The target is an SH3 domain-containing protein from Staphylococcus, possibly just one domain of it.

Target sequence: MQVWKEGPFRIKGNEAGKLQPGTTINYDEVMLQDGHVWVGYDSFEGERLYLPVREWNGVAPPNHGVGYL

Starting antibody Fv, numbered sequentially along each chain: VH: QVQLVQSGAEVKKPGASVKVSCKASGYTDTGDTMHWVRQAPGQGLEWIGKINPEDDETHFNQKFEDRATLTVDRSTSTVYMELSSLRSEDTAVYYCAKYTISHPVYWGQGTTVTVSS VL: DIQMTQSPSSLSASVGDRVTITCRTSGNIKNRLAWYQQKPGKAPKLLIYNAKNLQDAVPSRFSGSGSGTDYTLTISSLQPEDFATYYCQHVTTTSSTFGGGTKVEIK

Structure prediction before any mutation:
Amino acid sequence: MQVWKEGPFRIKGNEAGKLQPGTTINYDEVMLQDGHVWVGYDSFEGERLYLPVREWNGVAPPNHGVGYL
Amino acid sequence: QVQLVQSGAEVKKPGASVKVSCKASGYTDTGDTMHWVRQAPGQGLEWIGKINPEDDETHFNQKFEDRATLTVDRSTSTVYMELSSLRSEDTAVYYCAKYTISHPVYWGQGTTVTVSS
Amino acid sequence: DIQMTQSPSSLSASVGDRVTITCRTSGNIKNRLAWYQQKPGKAPKLLIYNAKNLQDAVPSRFSGSGSGTDYTLTISSLQPEDFATYYCQHVTTTSSTFGGGTKVEIK
Repeated sequence: MQVWKEGPFRIKGNEAGKLQPGTTINYDEVMLQDGHVWVGYDSFEGERLYLPVREWNGVAPPNHGVGYL
Repeated sequence: QVQLVQSGAEVKKPGASVKVSCKASGYTDTGDTMHWVRQAPGQGLEWIGKINPEDDETHFNQKFEDRATLTVDRSTSTVYMELSSLRSEDTAVYYCAKYTISHPVYWGQGTTVTVSS
Repeated sequence: DIQMTQSPSSLSASVGDRVTITCRTSGNIKNRLAWYQQKPGKAPKLLIYNAKNLQDAVPSRFSGSGSGTDYTLTISSLQPEDFATYYCQHVTTTSSTFGGGTKVEIK
């Protein structure tokens, strides 16, 4: 699962790393972008990171929680 | 899940260098960084610096910038910390710590470096 | 550079006591603060990240609070296994600083 910096956008050069399957994330922001649900969270080092967690299906997740990838 | 195994204890004379290894095993995310932290006997934690193993980008505590070097061997998932021009006050336990982009922090077991004349 | 002032440097408390440890910073660190527990001869153990988030498997008696320049670790009911030294850490993408530590002694 590719993680992005500087917004919920798949822009080349903004890659921040890849998470392994089954990783959990404590997120505090939910966004709809490019037909996907994105979550935002702060990394341990204080960088704002974004990852797409699923395709939009008409139902938003809670805007704070633990996401499974 | 992630384990960090450090190289064994070192005894050095003043003026020498030491190179401590930290090998990561288990599932690792990309984008994680390796930090180095030391602790002198009876004292607190002191940050030395960090390296991003993907691009070798480093940042250091200004105190160590002239003497510390961080490198990566990606083929073995091993990070190295080298400290040169050793003094007696460099006697400490040296830890590697993996700071993940998903929040967990994993610590190595520590490597004792003793600098004595 | 951000200076970190952790207080007290040591304290004695009884099992069941509420314990608070503070970390003050020289500038606003925007909740980029972690709390660690360290027992003698062991590596530090992460308790709290991003000022307020409890790390997995850490007992709920531990909590973090504060913002800006003032941050607090609270142990709501001290247990015998909580005898340890506690550190705050400010961490960014380019730097890190630890507080001076707080030794918690039982009694």

All structures and effects on binding described here were computed, not measured in an experiment.

The first variant combined VH T33→E in CDR-H1 with VL V91→H in CDR-L3. VH T33 had hydrogen-bonded to the target's E45, and VL V91 had rested against F44 and E45, neighbors in a target loop. Predicted binding was sharply reduced, and no reliable binding pose emerged. A glutamate beside E45 would probably repel it, and histidine may have been too bulky or polar for the valine's place, but either mutation could have been responsible. The starting design remained the template, the best design so far and the base for the next variant.

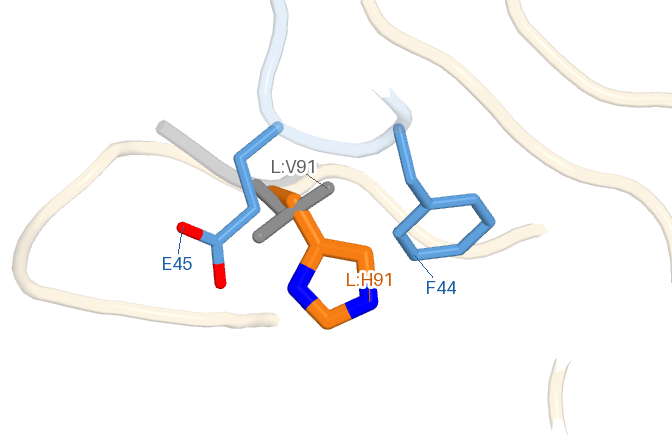
VL V91→H beside target F44 and E45, with the old side chain in gray, the new one in orange and the target's residues in blue. Here and below, any dashes link polar atoms that lie close in one sampled model; the text counts only contacts that most of the models share.

Next, VL V91→R was paired with VL N50→I in CDR-L2, where the asparagine had hydrogen-bonded to the backbone of target D42. The pair came out far behind in the prediction, again without a dependable pose. Isoleucine's side chain cannot form that bond. Arginine might seem a natural partner for E45, but its long, charged side chain may fit poorly next to the F44 ring. The two effects could not be separated, and neither mutation was kept.

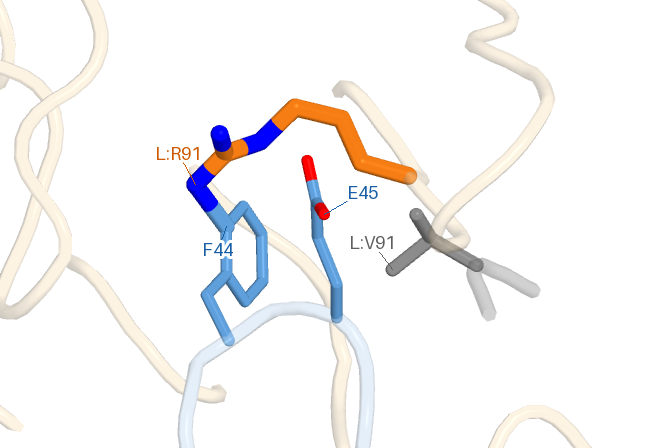
VL V91→R with target F44 and E45.

VH I101→V shortened a CDR-H3 side chain that had lain against target V3, G17 and L19 while its backbone hydrogen-bonded to Y41. The modelled interaction got weaker. Valine kept the backbone bond and the G17 contact but no longer reached V3 or L19, and VH D29 lost its bond to the Q20 backbone. Isoleucine's extra carbon seemed necessary to cover this hydrophobic patch, and it stayed in the template.

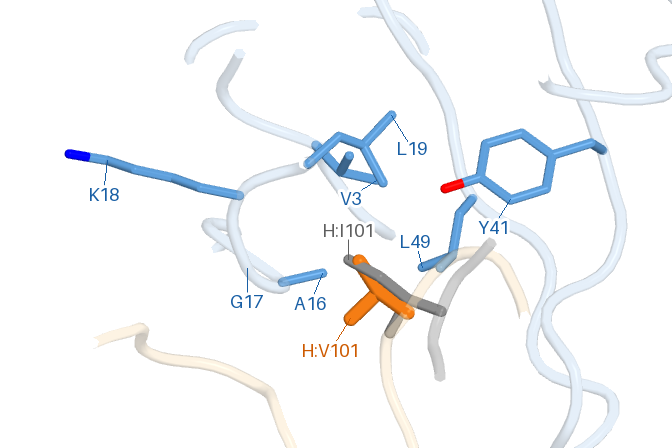
VH I101→V among target residues including V3, G17, L19 and Y41.

In CDR-H1, VH D29→Y replaced an aspartate that had touched target L19 and hydrogen-bonded to the backbone of Q20. The predicted effect was strongly negative, and the complex could not be modelled with confidence. A short carboxylate is well suited to accepting a bond from a nearby backbone NH, a geometry that a large aromatic ring probably could not reproduce. The template kept D29.

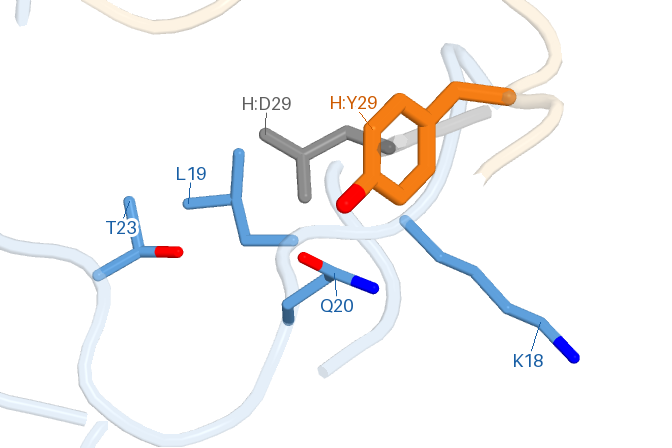
VH D29→Y near target K18, L19, Q20 and T23.

Another variant joined VH T33→D, at the threonine bonded to target E45, with VH S102→M, at a CDR-H3 serine that had only grazed L19, T23 and I25. Together they were predicted to impair binding severely, leaving no trustworthy pose, and both were dropped. As with T33→E, an acid facing E45 was a plausible cause, although neither acid was tested alone. Methionine might also have crowded the space around the serine.

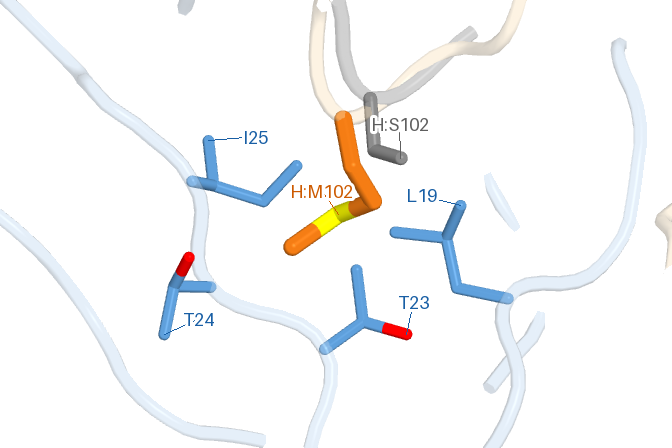
VH S102→M, with the variant laid onto the template's pose, near target L19, T23, T24 and I25.

VH K50→L changed the CDR-H2 lysine that had formed a salt bridge with target E45. This mutation alone greatly weakened the modelled interaction, and no convincing pose was found. Leucine offers neither a charge nor a side-chain hydrogen bond, so E45 was probably left facing a nonpolar surface without its counter-charge. The lysine was retained.

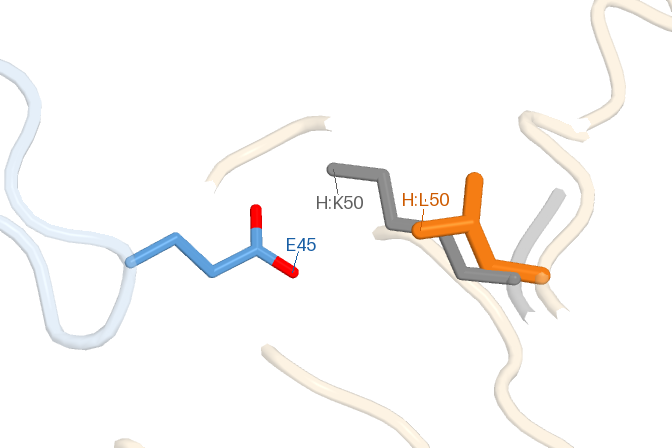
VH K50→L with target E45.

Back in CDR-H1, VH Y27→L replaced a tyrosine that had leaned on target Q20. Predicted binding was reduced. Leucine made no lasting contact with the target and the pose shifted: VH D29 let go of L19 and the Q20 backbone, and VH T30 lost its backbone-to-backbone bond with K18. That wider disturbance of the loop may have mattered more than the tyrosine's own contact. The template was unchanged.

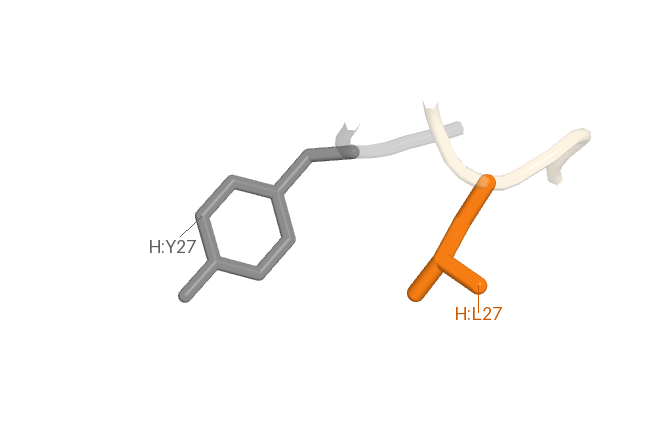
VH Y27→L, with the old binder laid onto the new pose and no target residue close enough to be drawn.

VH D29→P was then tried with VL R32→N in CDR-L1. The aspartate had engaged target L19 and the Q20 backbone, while the arginine had lain against G46 and hydrogen-bonded to its backbone. This variant came out behind in the prediction and was set aside. Proline only brushed K18 and Q20, asparagine hardly reached G46, and VH H103 lost its bond to the D42 backbone. Proline's side chain cannot hydrogen-bond and asparagine is much shorter than arginine, so both may have contributed.

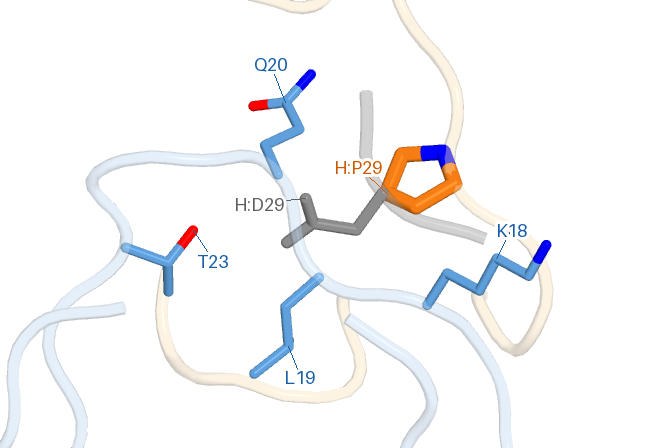
VH D29→P near target K18, L19, Q20 and T23.

VH Y27→T, at the tyrosine resting on target Q20, came together with VH P104→K, at a CDR-H3 proline with no persistent target contact. The pair was predicted to improve binding and became the new template. Neither new residue touched the target consistently, and VH H103 lost its bond to the D42 backbone, so the contacts did not explain the gain. A change in loop shape or charge was possible, but neither mutation could be credited alone. The result did show that the tyrosine's contact with Q20 was dispensable in this combination.

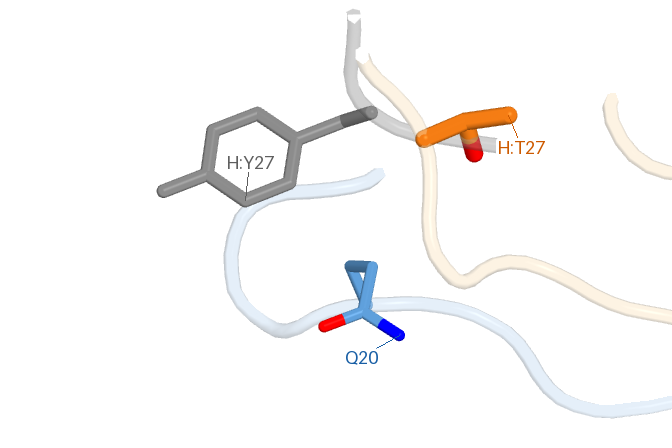
VH Y27→T with target Q20.

VL A34→V enlarged a CDR-L1 side chain that had sat against target F44. The modelled interaction got stronger, and the valine was carried forward. It still touched F44, while VH H103 gained contact with that ring and recovered its bond to the D42 backbone, and VL R32 settled against E45. Meanwhile VH T28 lost a hydrogen bond to Q20, and VH T33 and H35 lost theirs to E45. A snugger hydrophobic pocket around F44 probably outweighed those losses.

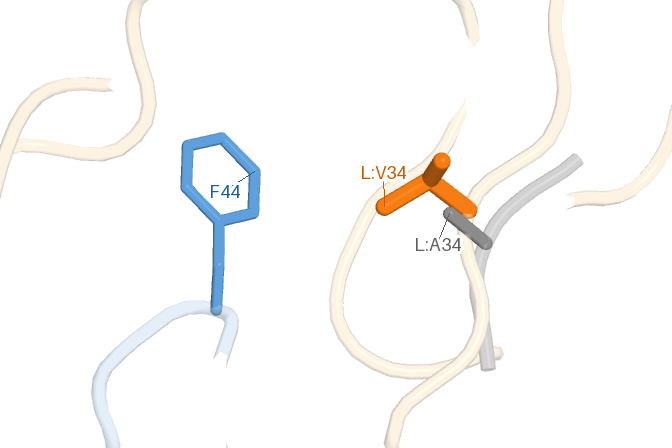
VL A34→V against target F44.

Also in CDR-L1, VL K30→N replaced a lysine that had no regular contact with the target. Predicted binding was essentially unchanged. The asparagine stayed clear of the target too, suggesting that the charge here mattered little, and the template kept its lysine.

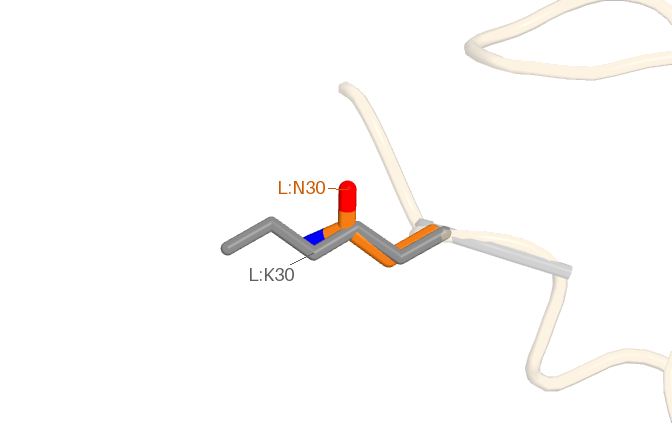
VL K30→N, with no target residue near enough to be drawn.

VH M34→I exchanged hydrophobic side chains at a CDR-H1 position that had not engaged the target. The predicted effect was roughly neutral. Isoleucine made no stable contact either, and VH T28 merely switched from its backbone to its side chain in bonding to target Q20. This position usually points into an antibody's core, where either residue could plausibly serve. The mutation was not adopted.

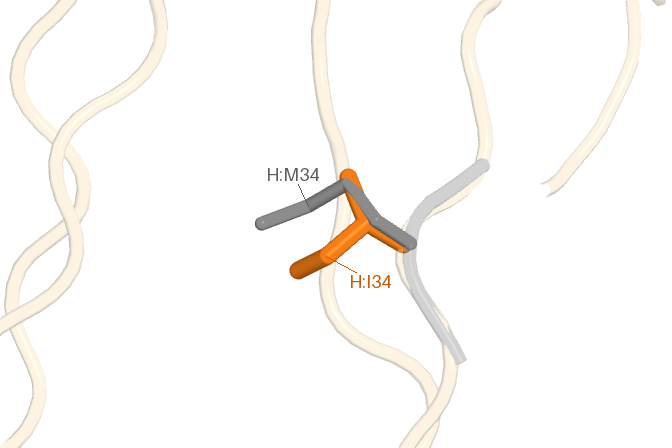
VH M34→I, with no target residue within drawing range.

One position along, VH H35→N replaced the histidine that had bonded to target E45 in the starting design but had no sustained contact in the current template. The variant came out ahead in the prediction and took over as the template. Asparagine did not engage the target itself. Instead, VH T28 gained a hydrogen bond to Q20, VH D29 moved against Q20, and VH Y99 against E45, while VH H103 and VL Y49 lost contact with F44 and VL R32 stopped resting on E45. The smaller side chain may have let its neighbors settle more favorably, though this mixed exchange gave no clear explanation.

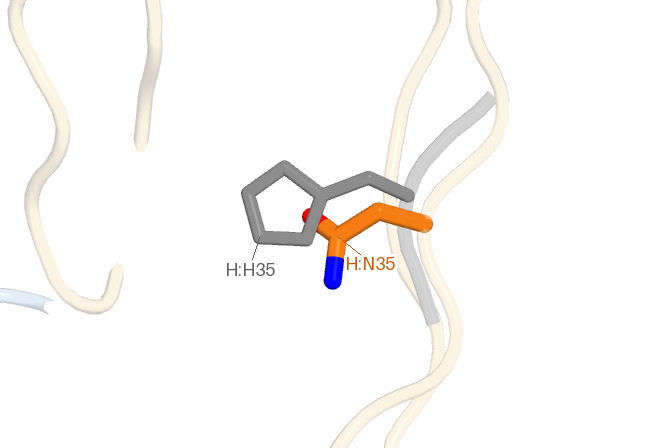
VH H35→N, with no target residue close enough to appear.

VH H103→V altered a CDR-H3 histidine that by then lay against target I25, N26 and Y41 and hydrogen-bonded to the backbones of N26 and D42. It was predicted to impair binding, so the histidine stayed. Valine touched Y41, S43 and F44 but made neither bond. Around it, VH S102 gained contact with L19 and VH K104 bonded to T24, while S102 lost its backbone pairing with F44, VH I101 left L49, and VH Y99 left E45. The new contacts apparently could not replace a ring able both to pack and to hydrogen-bond.

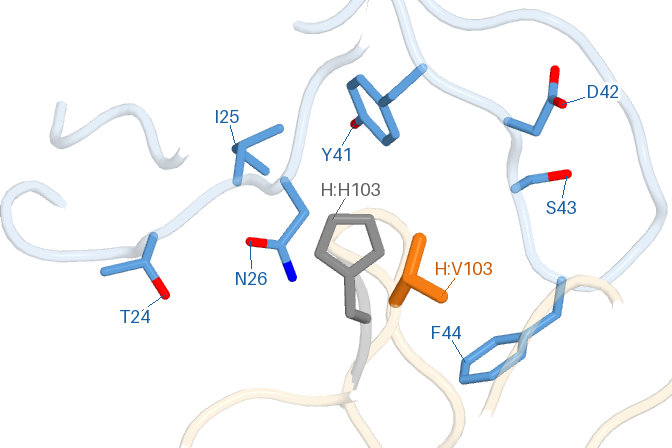
VH H103→V among target residues including I25, N26, Y41, D42, S43 and F44.

VH V105→E put an acid in place of a CDR-H3 valine that had pressed against target F44. Predicted binding fell steeply, and the mutation was discarded. Glutamate found no steady partner on the target. VH T27 gained contact with Q20 and VH H103 with S43 and F44, but the contacts gained with H35→N disappeared. A charge in the hydrophobic wall around F44 was probably costly, especially with the acidic D42 and E45 nearby.

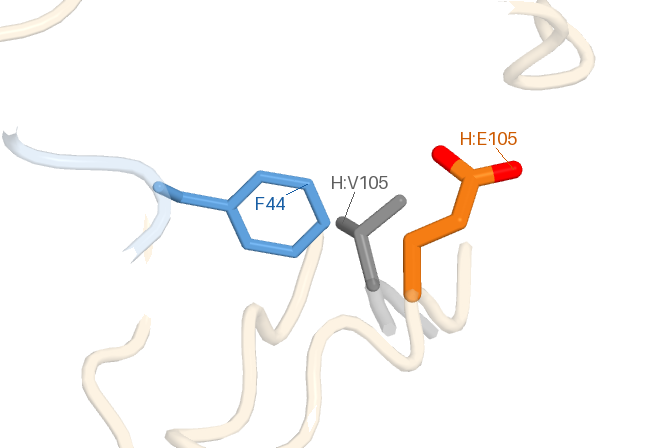
VH V105→E beside target F44.

VH K50→S was combined with the framework mutation VL Y49→D. The lysine had supplied the salt bridge to target E45, and the tyrosine had hydrogen-bonded to N26. The predicted effect was heavily negative, and the template stood. Neither replacement held on to the target. VH T33 bonded to E45 again, VL R32 moved its bond from the backbone of E45 to that of G46, and VL N50 lost a bond to the S43 backbone. Given the K50→L result, losing the salt bridge was a likely cause, though Y49→D may have added to it.

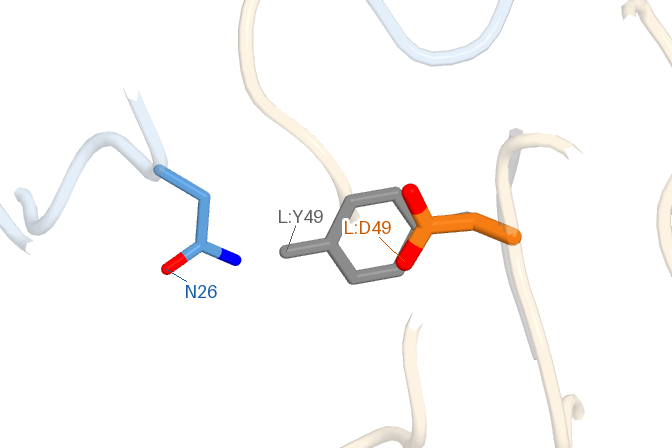
VL Y49→D with target N26.

The best design overall carried VH Y27→T, H35→N and P104→K together with VL A34→V. Its predicted binding was much improved over the start, and its interface was modelled with confidence.

Final sequence: VH: QVQLVQSGAEVKKPGASVKVSCKASGTTDTGDTMNWVRQAPGQGLEWIGKINPEDDETHFNQKFEDRATLTVDRSTSTVYMELSSLRSEDTAVYYCAKYTISHKVYWGQGTTVTVSS VL: DIQMTQSPSSLSASVGDRVTITCRTSGNIKNRLVWYQQKPGKAPKLLIYNAKNLQDAVPSRFSGSGSGTDYTLTISSLQPEDFATYYCQHVTTTSSTFGGGTKVEIK

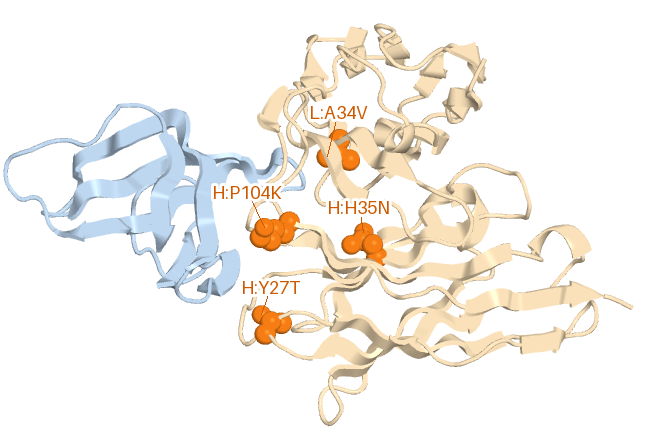
The whole final complex, with the target in pale blue, the binder in pale orange and the side chains that differ from the start as orange spheres.

For this target, the predictions favored a binder that grips the F44–E45 loop. F44 was enclosed by the hydrophobic side chains of VH Y99 and V105 and VL V34, L46 and V91, with valine preferred to alanine at VL 34. E45 called for a positive partner, supplied by VH K50. In CDR-H3, they favored isoleucine at VH 101 to reach target V3 and L19, and histidine at VH 103 to bond to the N26 and D42 backbones. In CDR-H1, VH T28, D29 and T30 provided short polar side chains for hydrogen bonds along target K18 to Q20, and the small, polar N35 helped without touching the target.

The predictions argued against removing the VH 50 lysine, putting an acid at VH 105, shortening VH I101, or placing a bulky ring at VH 29. Acids at VH 33 and larger polar residues at VL 91 also looked unfavorable, although they were only tried alongside other mutations.